User: What is the target, and where does the binder sit on it?

Reply: It is RimM, a 16S rRNA processing protein from Streptococcus. The site is mostly strands, rich in aromatic side chains, bordered by loops and a stretch of helix.

User: Here is the target, possibly just one domain of the protein: MAIIDDLMELYSNGWEASFDYNGQQCWVFPKSVNDIIVVIGEKEYQATSFGELISLEVDETTLIAIMDGLEVQYY

And here is the starting design, a 91-residue minibinder: MSKNQRKRLIEISERRIEQEENPEEYGEWYLERAAGRTKQYVKGISKLLESEQRKELLEKAKELEKVAEEKLYAARAELYRFILEDILLKQ

This is the structural model for those sequences.
């Protein structure tokens, strides 16, 4: 559950994150408590809560599954 | 720093400037975290820089420790402008 803990810290503090997934630059942008933008390459997704963020489906998998084990840079 | 990464960091920096210059337009969730968010952003940006730029950024960020509380919004806005204009847009 390390990635969920990291995302909670990001969400609680309003940080941004970037990571590389299949050669694509990806981002997590918490614009507000109810507006978190996730960018996977050229695709954008929106979560309106932390619960929605950790359940977010991307490319027939989840954001969490994608991020698990990746080196994530926080800003 | 890749071109896509720079583009996104420009967008983030522009949002941070607007937030610090217009704090009354934002809710407590964002405002209570402004100092910590700035510190983390500086750490993240510094990892992308050559040693000379990194040292300059860290020194400017350290100056915030001496700023009176009522002036912190303006000081953080100036720091984000330095990041935007002197680091991200100069390349």
């Amino acid at each position: 559950m390390a990635i969920i803990d990291d995302l909670m810290e990001l969400y609680s503090n309003g940080w941004e994150a970037s990571f590389d997934y299949n050669g694509q630059q990806c981002w997590v942008f918490p614009k507000s408590v109810n507006d978190i933008i996730v960018v996977i390459g050229e695709k954008e997704y929106q979560a309106t809560s932390f619960g929605e963020l950790i359940s977010l489906e991307v490319d027939e998998t989840t954001l969490i599954a994608i991020m698990d084990g990746l080196e994530v840079q926080y800003y | 720093m890749s071109k896509n990464q720079r583009k996104r960091l420009i967008e983030i920096s522009e949002r941070r400037i607007e937030q610090e210059e217009n704090p009354e337009e934002y809710g407590e969730w964002y405002l209570e975290r402004a100092a910590g968010r700035t510190k983390q952003y500086v750490k993240g940006i510094s990892k992308l820089l050559e040693s000379e730029q990194r040292k300059e950024l860290l020194e400017k960020a350290k100056e915030l420790e001496k700023v009176a509380e009522e002036k912190l919004y303006a000081a953080r806005a100036e720091l984000y402008r330095f990041i935007l204009e002197d680091i991200l847009l100069k390349q």

Reply: Its first helix lies across target E16, W27 and F29, while its second runs from target S32 past W15 to Y75. All structures and binding effects here are computed, not measured. This design starts as the current lead, against which each mutant is compared.

User: Characterise the binding outcome of I45V.

Reply: Predicted binding is about unchanged, so I45 stays. This second-helix residue only grazes target Y75, as does the valine, so the missing carbon probably has little to do at the interface.

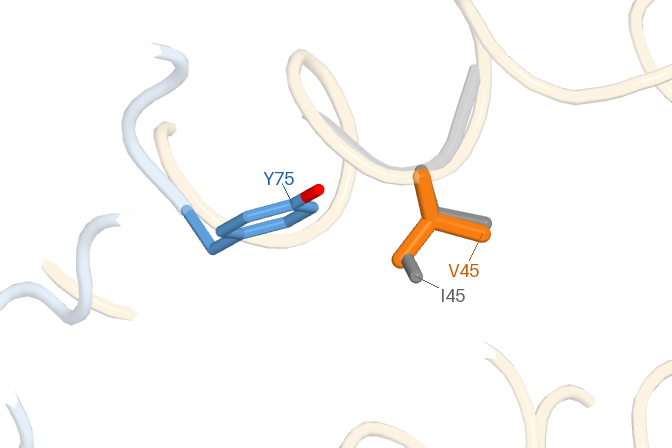
I45V beside target Y75, with the old side chain gray, the new one orange and target residues blue. Each close-up shows one of several predicted models, with close polar atoms joined by dashes; the discussion ignores those that don't recur across predictions.

User: Relative to the current lead, is I12P a tighter or a looser binder?

Reply: Far looser, by prediction, and it is dropped. Binder I12 rests against target E16, W27 and F29, whereas the mutant cannot be placed reliably at all. Proline lacks the backbone NH that a helix needs, so it probably distorts the first helix.

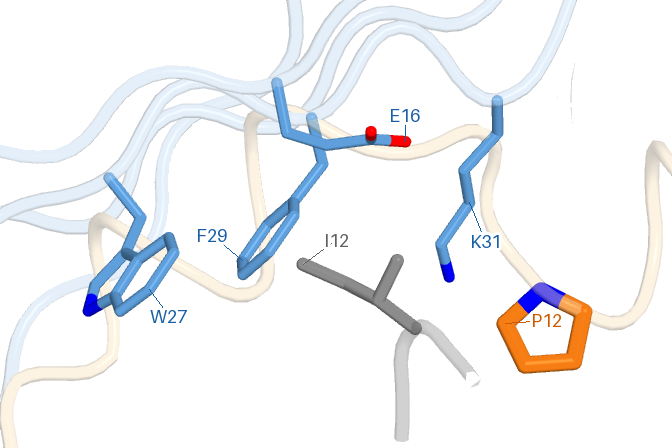
I12P laid onto the earlier design's pose, with target E16, W27, F29 and K31.

User: Can R16F+Q40L be regarded as beneficial?

Reply: No, it is predicted to be highly detrimental and is discarded. Binder R16 forms a salt bridge with target E16, while binder Q40 lies against target W15 and Y75 and hydrogen-bonds to the Y74 backbone. Neither hydrophobic replacement can make those polar bonds. The mutant's position on the target is uncertain, and the blame cannot be divided between the swaps.

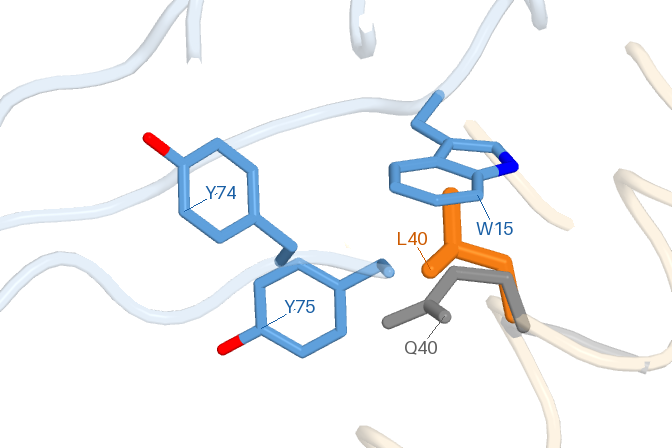
Q40L laid onto the earlier design's pose, with target W15, Y74 and Y75.

User: What is your best estimate for G44Q: does it strengthen, weaken or preserve binding?

Reply: It strengthens it, by this estimate, and becomes the current lead. Glycine in the second helix only skims target Q73, Y74 and Y75, whereas glutamine reaches out to lie against Y75. That added contact plausibly helps, as may glutamine's greater liking for helices. The first helix adjusts too: binder R8 gains a hydrogen bond to target S18, binder I12 trades target F29 for Y75, and binder Q5 loses its bond to Y75.

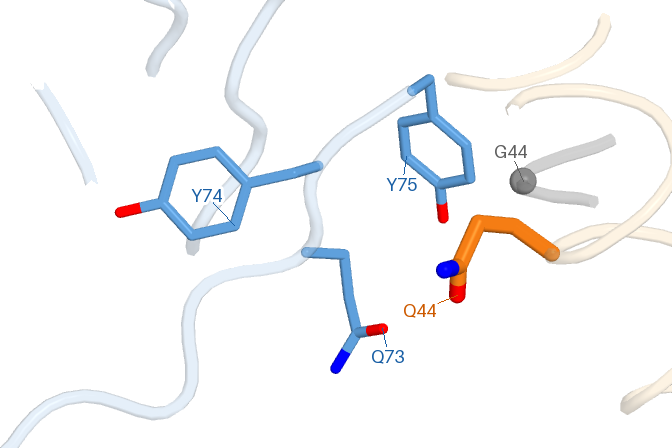
G44Q with target Q73, Y74 and Y75.

User: I'm worried Q40E might wreck binding. Should I be?

Reply: Yes, binding is predicted to worsen sharply, so Q40 stays. Glutamate still touches target W15 but loses Y75 and the hydrogen bond to the Y74 backbone. The two side chains are nearly the same shape, which points to chemistry: glutamine's amide can donate a hydrogen bond, while a charged carboxylate cannot and is costly to bury.

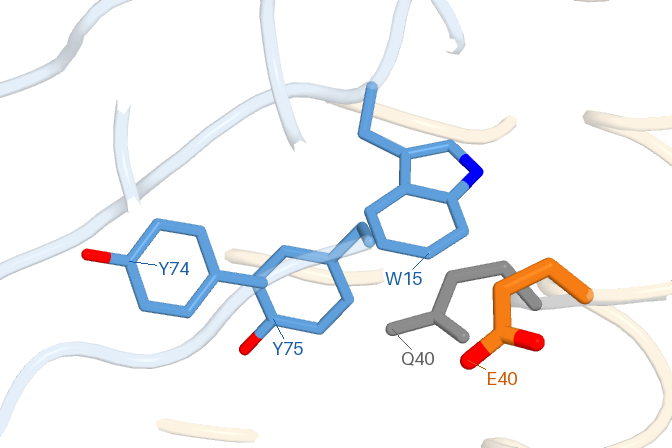
Q40E with target W15, Y74 and Y75.

User: Suppose someone swaps in W29F. Is that an upgrade?

Reply: No, a predicted downgrade, and it is not kept. Binder W29, in the second helix, spreads over target G14, P30, K31, S32 and V33. Phenylalanine reaches only G14 and V33, suggesting that this patch needs the larger ring system. Binder R8 also loses its bond to target S18.

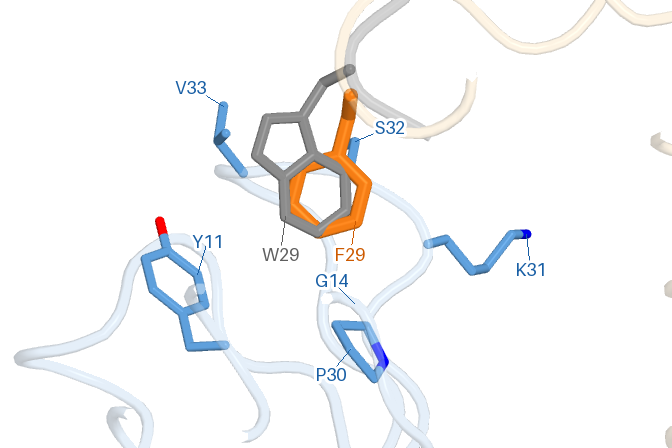
W29F with target Y11, G14, P30, K31, S32 and V33.

User: How would you characterise W29F+R33W?

Reply: Predicted binding is impaired, so the current lead stands. Binder F29 now touches only target V33. The new tryptophan, a helical turn away, covers target N13, G14, P30 and S32, but gives up the arginine's hydrogen bond to the target S12 backbone. W29F also falls short alone, so R33W may not be harmful itself, but it fails to make up the loss.

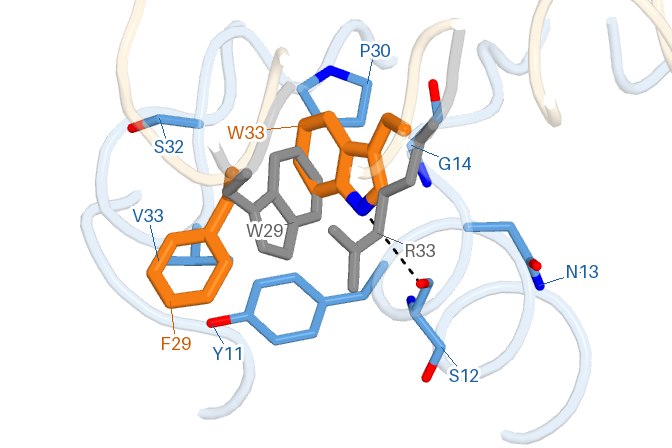
W29F+R33W with target Y11, S12, N13, G14, P30, S32 and V33.

User: Is R33N+Q53E tighter or looser than the current lead?

Reply: Much looser in the predictions, and neither swap is kept. Asparagine at binder position 33 still touches target N13 but lacks the bond to the S12 backbone. Binder position 53, in the third helix, has no lasting target contact either way. Together the swaps make the binder more negative, which may suit this acidic target poorly, though their effects are not separated.

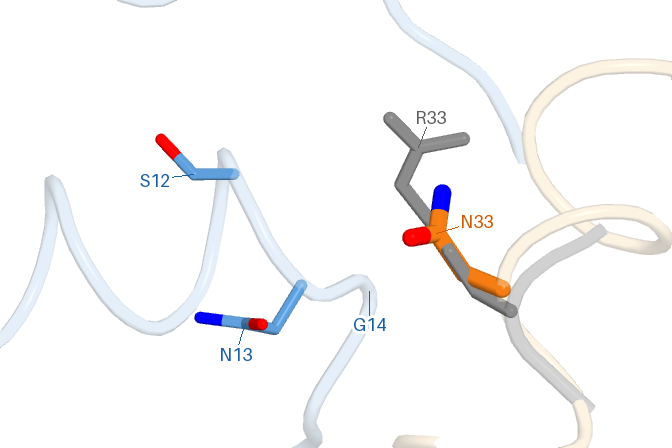
R33N with target S12, N13 and G14.

User: Can Q5L be counted as beneficial?

Reply: Yes, it is predicted to help, and it joins G44Q in the current lead. Both glutamine and leucine only brush target Y75, so the contacts do not explain the gain. Leucine may simply stabilise the first helix.

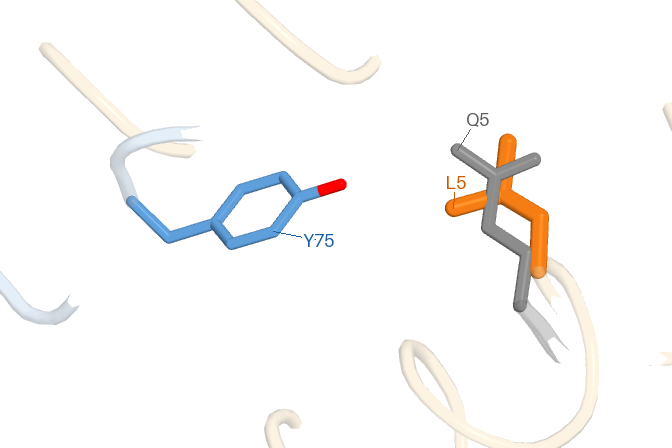
Q5L with target Y75.

User: Does R16H strengthen, weaken or preserve binding, by your estimate?

Reply: It weakens it greatly, by this estimate, so R16 stays. In the current lead, this arginine pairs with target E16 and hydrogen-bonds to the target Y75 backbone. Histidine, shorter and mostly uncharged, makes neither bond and hardly reaches E16. New contacts elsewhere, including binder R15 with target W27, apparently do not compensate.

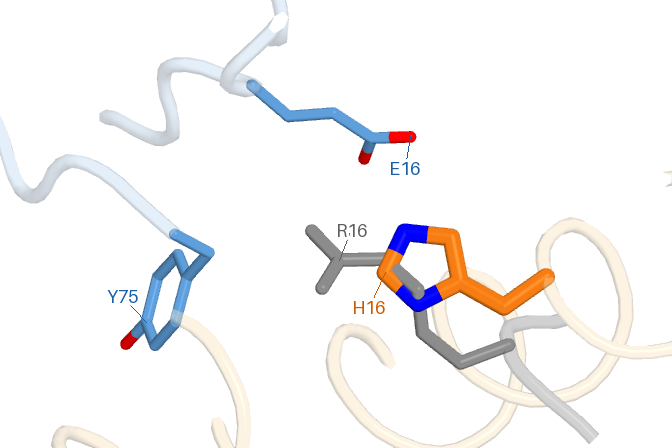
R16H with target E16 and Y75.

User: Should I worry that K7L+R15K might wreck binding?

Reply: Yes, predicted binding is far worse, and the pair is dropped. Binder K7 only grazes target Q25, and leucine makes no lasting contact. Lysine at binder position 15 keeps the positive charge but lies against target F29 instead of pairing with target E16. The lost salt bridge is the likelier cause, although K7L may contribute.

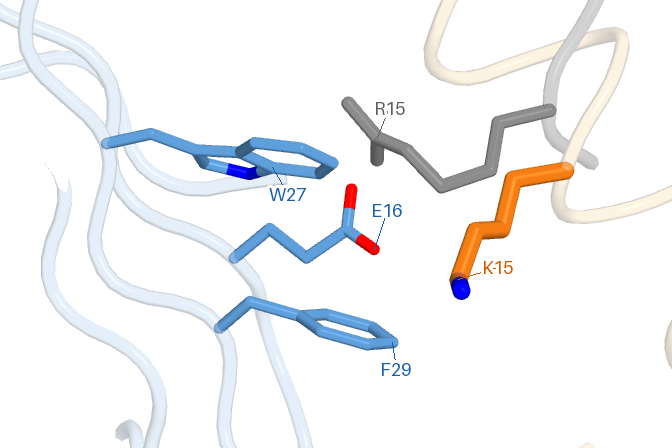
R15K with target E16, W27 and F29.

User: Would swapping in R33N+R81K be an upgrade?

Reply: No, a large predicted downgrade, so the current lead holds. This time binder N33 keeps both the target S12 backbone bond and the N13 contact, while binder W29 and Y30 lose touch with target K31. Binder position 81, in the fourth helix, makes no lasting target contact. Both R33N mutants fare badly, so arginine's length or charge may matter beyond that hydrogen bond, but each carries a second swap.

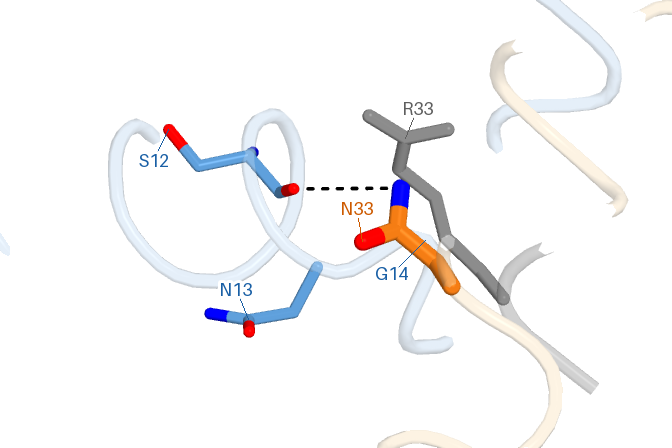
R33N with target S12, N13 and G14.

User: Characterise the outcome of E11Q+Y30F.

Reply: Predicted binding improves, and both swaps enter the current lead. Binder E11 scarcely touches target Q25, whereas the neutral glutamine settles against target W27. Binder F30 keeps the tyrosine's contacts with target F29 and K31, so the hydroxyl looks dispensable. Binder R8 also gains contact with target F19 and a hydrogen bond to target Q73. Shedding a negative charge near an acidic target may help, but neither swap can be credited alone.

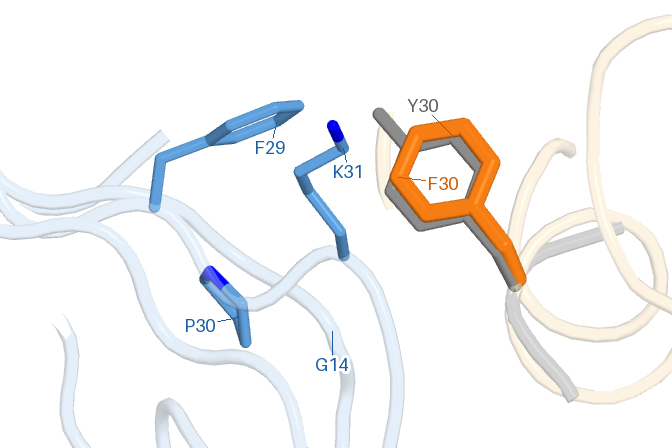
Y30F with target G14, F29, P30 and K31.

User: Is N4Q a tighter or a looser binder?

Reply: Far looser, as modelled, so N4 stays. Near the start of the first helix, asparagine only skims target D20 and Q25, while the longer glutamine hydrogen-bonds to D20. The contacts do not explain the drop, and an extra hydrogen bond is evidently no guarantee of improvement.

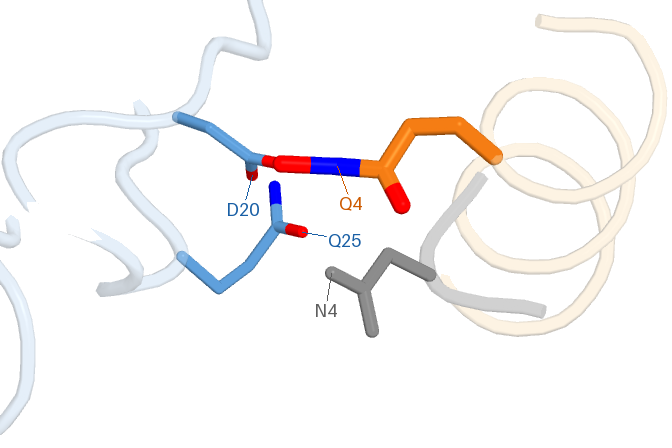
N4Q with target D20 and Q25.

User: Can R16K be regarded as beneficial?

Reply: No, it is predicted to be very detrimental and is set aside. Lysine touches target Y75 but loses arginine's hydrogen bond to its backbone, and binder I12, F30 and R37 also lose contacts. Together with R16H, this suggests that the position needs arginine's reach and multiple hydrogen-bond donors, with positive charge alone being insufficient.

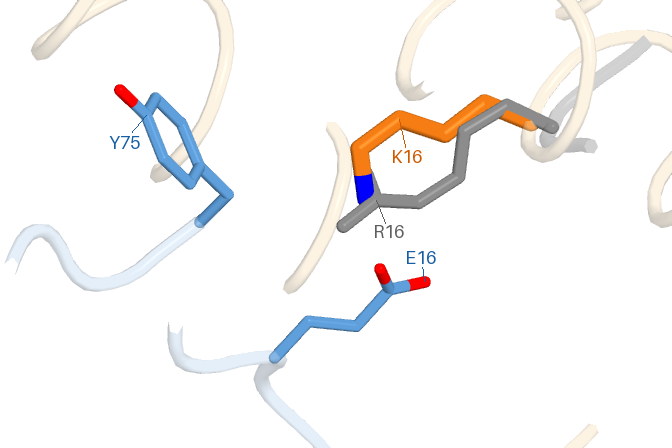
R16K with target E16 and Y75.

User: What is your estimate for E50T: stronger, weaker or preserved binding?

Reply: Much weaker, by this estimate, so E50 stays. It sits in a binder loop, and neither side chain keeps contact with the target. Binder R15 gains contacts with target W27 and F29, but these do not explain the loss. An effect on the binder's own fold is possible.

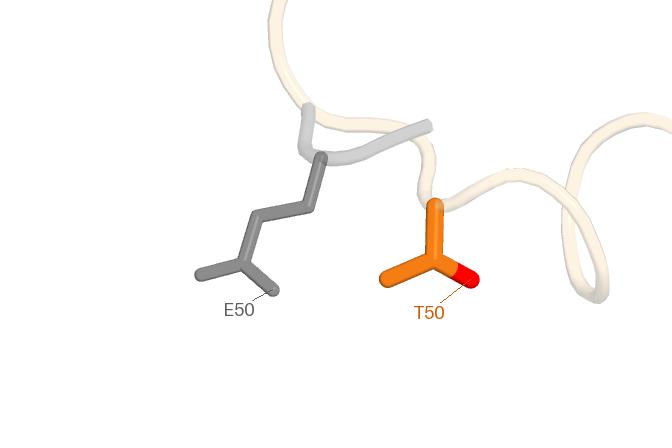
E50T, with no target residue close enough to be drawn.

User: I'm worried about I12Y wrecking binding. Should I be?

Reply: Yes, binding is predicted to suffer badly, and I12 is retained. Tyrosine touches target E16 and Y75 just as isoleucine does, but binder R16 loses its bond to the Y75 backbone. The bulkier ring may crowd that neighbour, one helical turn away.

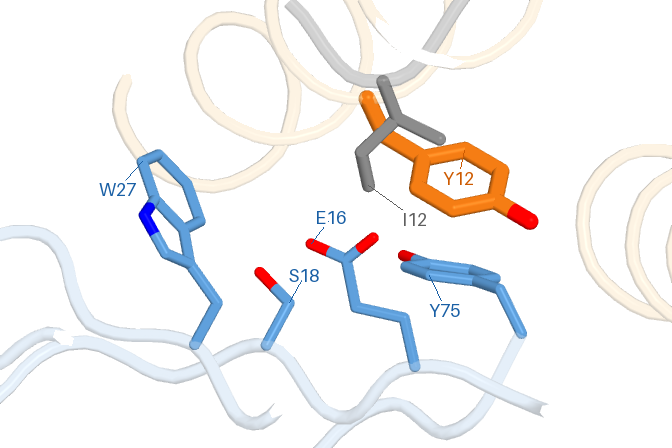
I12Y with target E16, S18, W27 and Y75.

User: Which design comes out best overall?

Reply: The one carrying Q5L+E11Q+Y30F+G44Q: MSKNLRKRLIQISERRIEQEENPEEYGEWFLERAAGRTKQYVKQISKLLESEQRKELLEKAKELEKVAEEKLYAARAELYRFILEDILLKQ

It is predicted to bind far better than the start, and its interface is modelled with confidence.

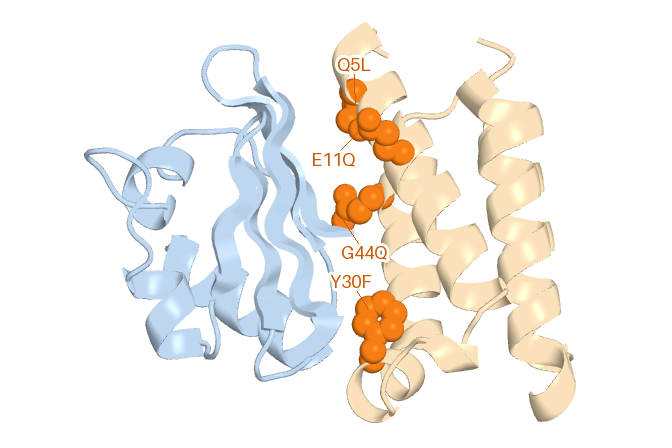
The whole final complex, with the target pale blue, the binder pale orange and the side chains that differ from the start as orange spheres.

User: So what does this target want from a binder?

Reply: The predictions favor two helices that combine packing on aromatic residues with well-placed polar bonds. On the binder's first helix, they favor a compact hydrophobic residue at position 12, arginine at 15 to pair with target E16, and arginine at 16 to reach the target Y75 backbone. Binder R8 bonds to target S18, D20 and Q73, though it is never swapped. Leucine is favored at 5, as is glutamine at 11 when paired with phenylalanine at 30.

On the second helix, they favor tryptophan at 29 over target P30 through V33, an aromatic ring at 30 against target F29 and K31, and probably arginine at 33 beside target S12 and N13. Glutamine suits both 40, where it bonds to the target Y74 backbone, and 44, where it joins binder L9, I12, Q40 and Y41 around target Y75.

They argue against proline or tyrosine at binder position 12, a smaller ring at 29, a carboxylate at 40 and replacing the interface arginines, even with lysine. Binder N4 and E50 are also best left alone, despite having little or no contact with the target.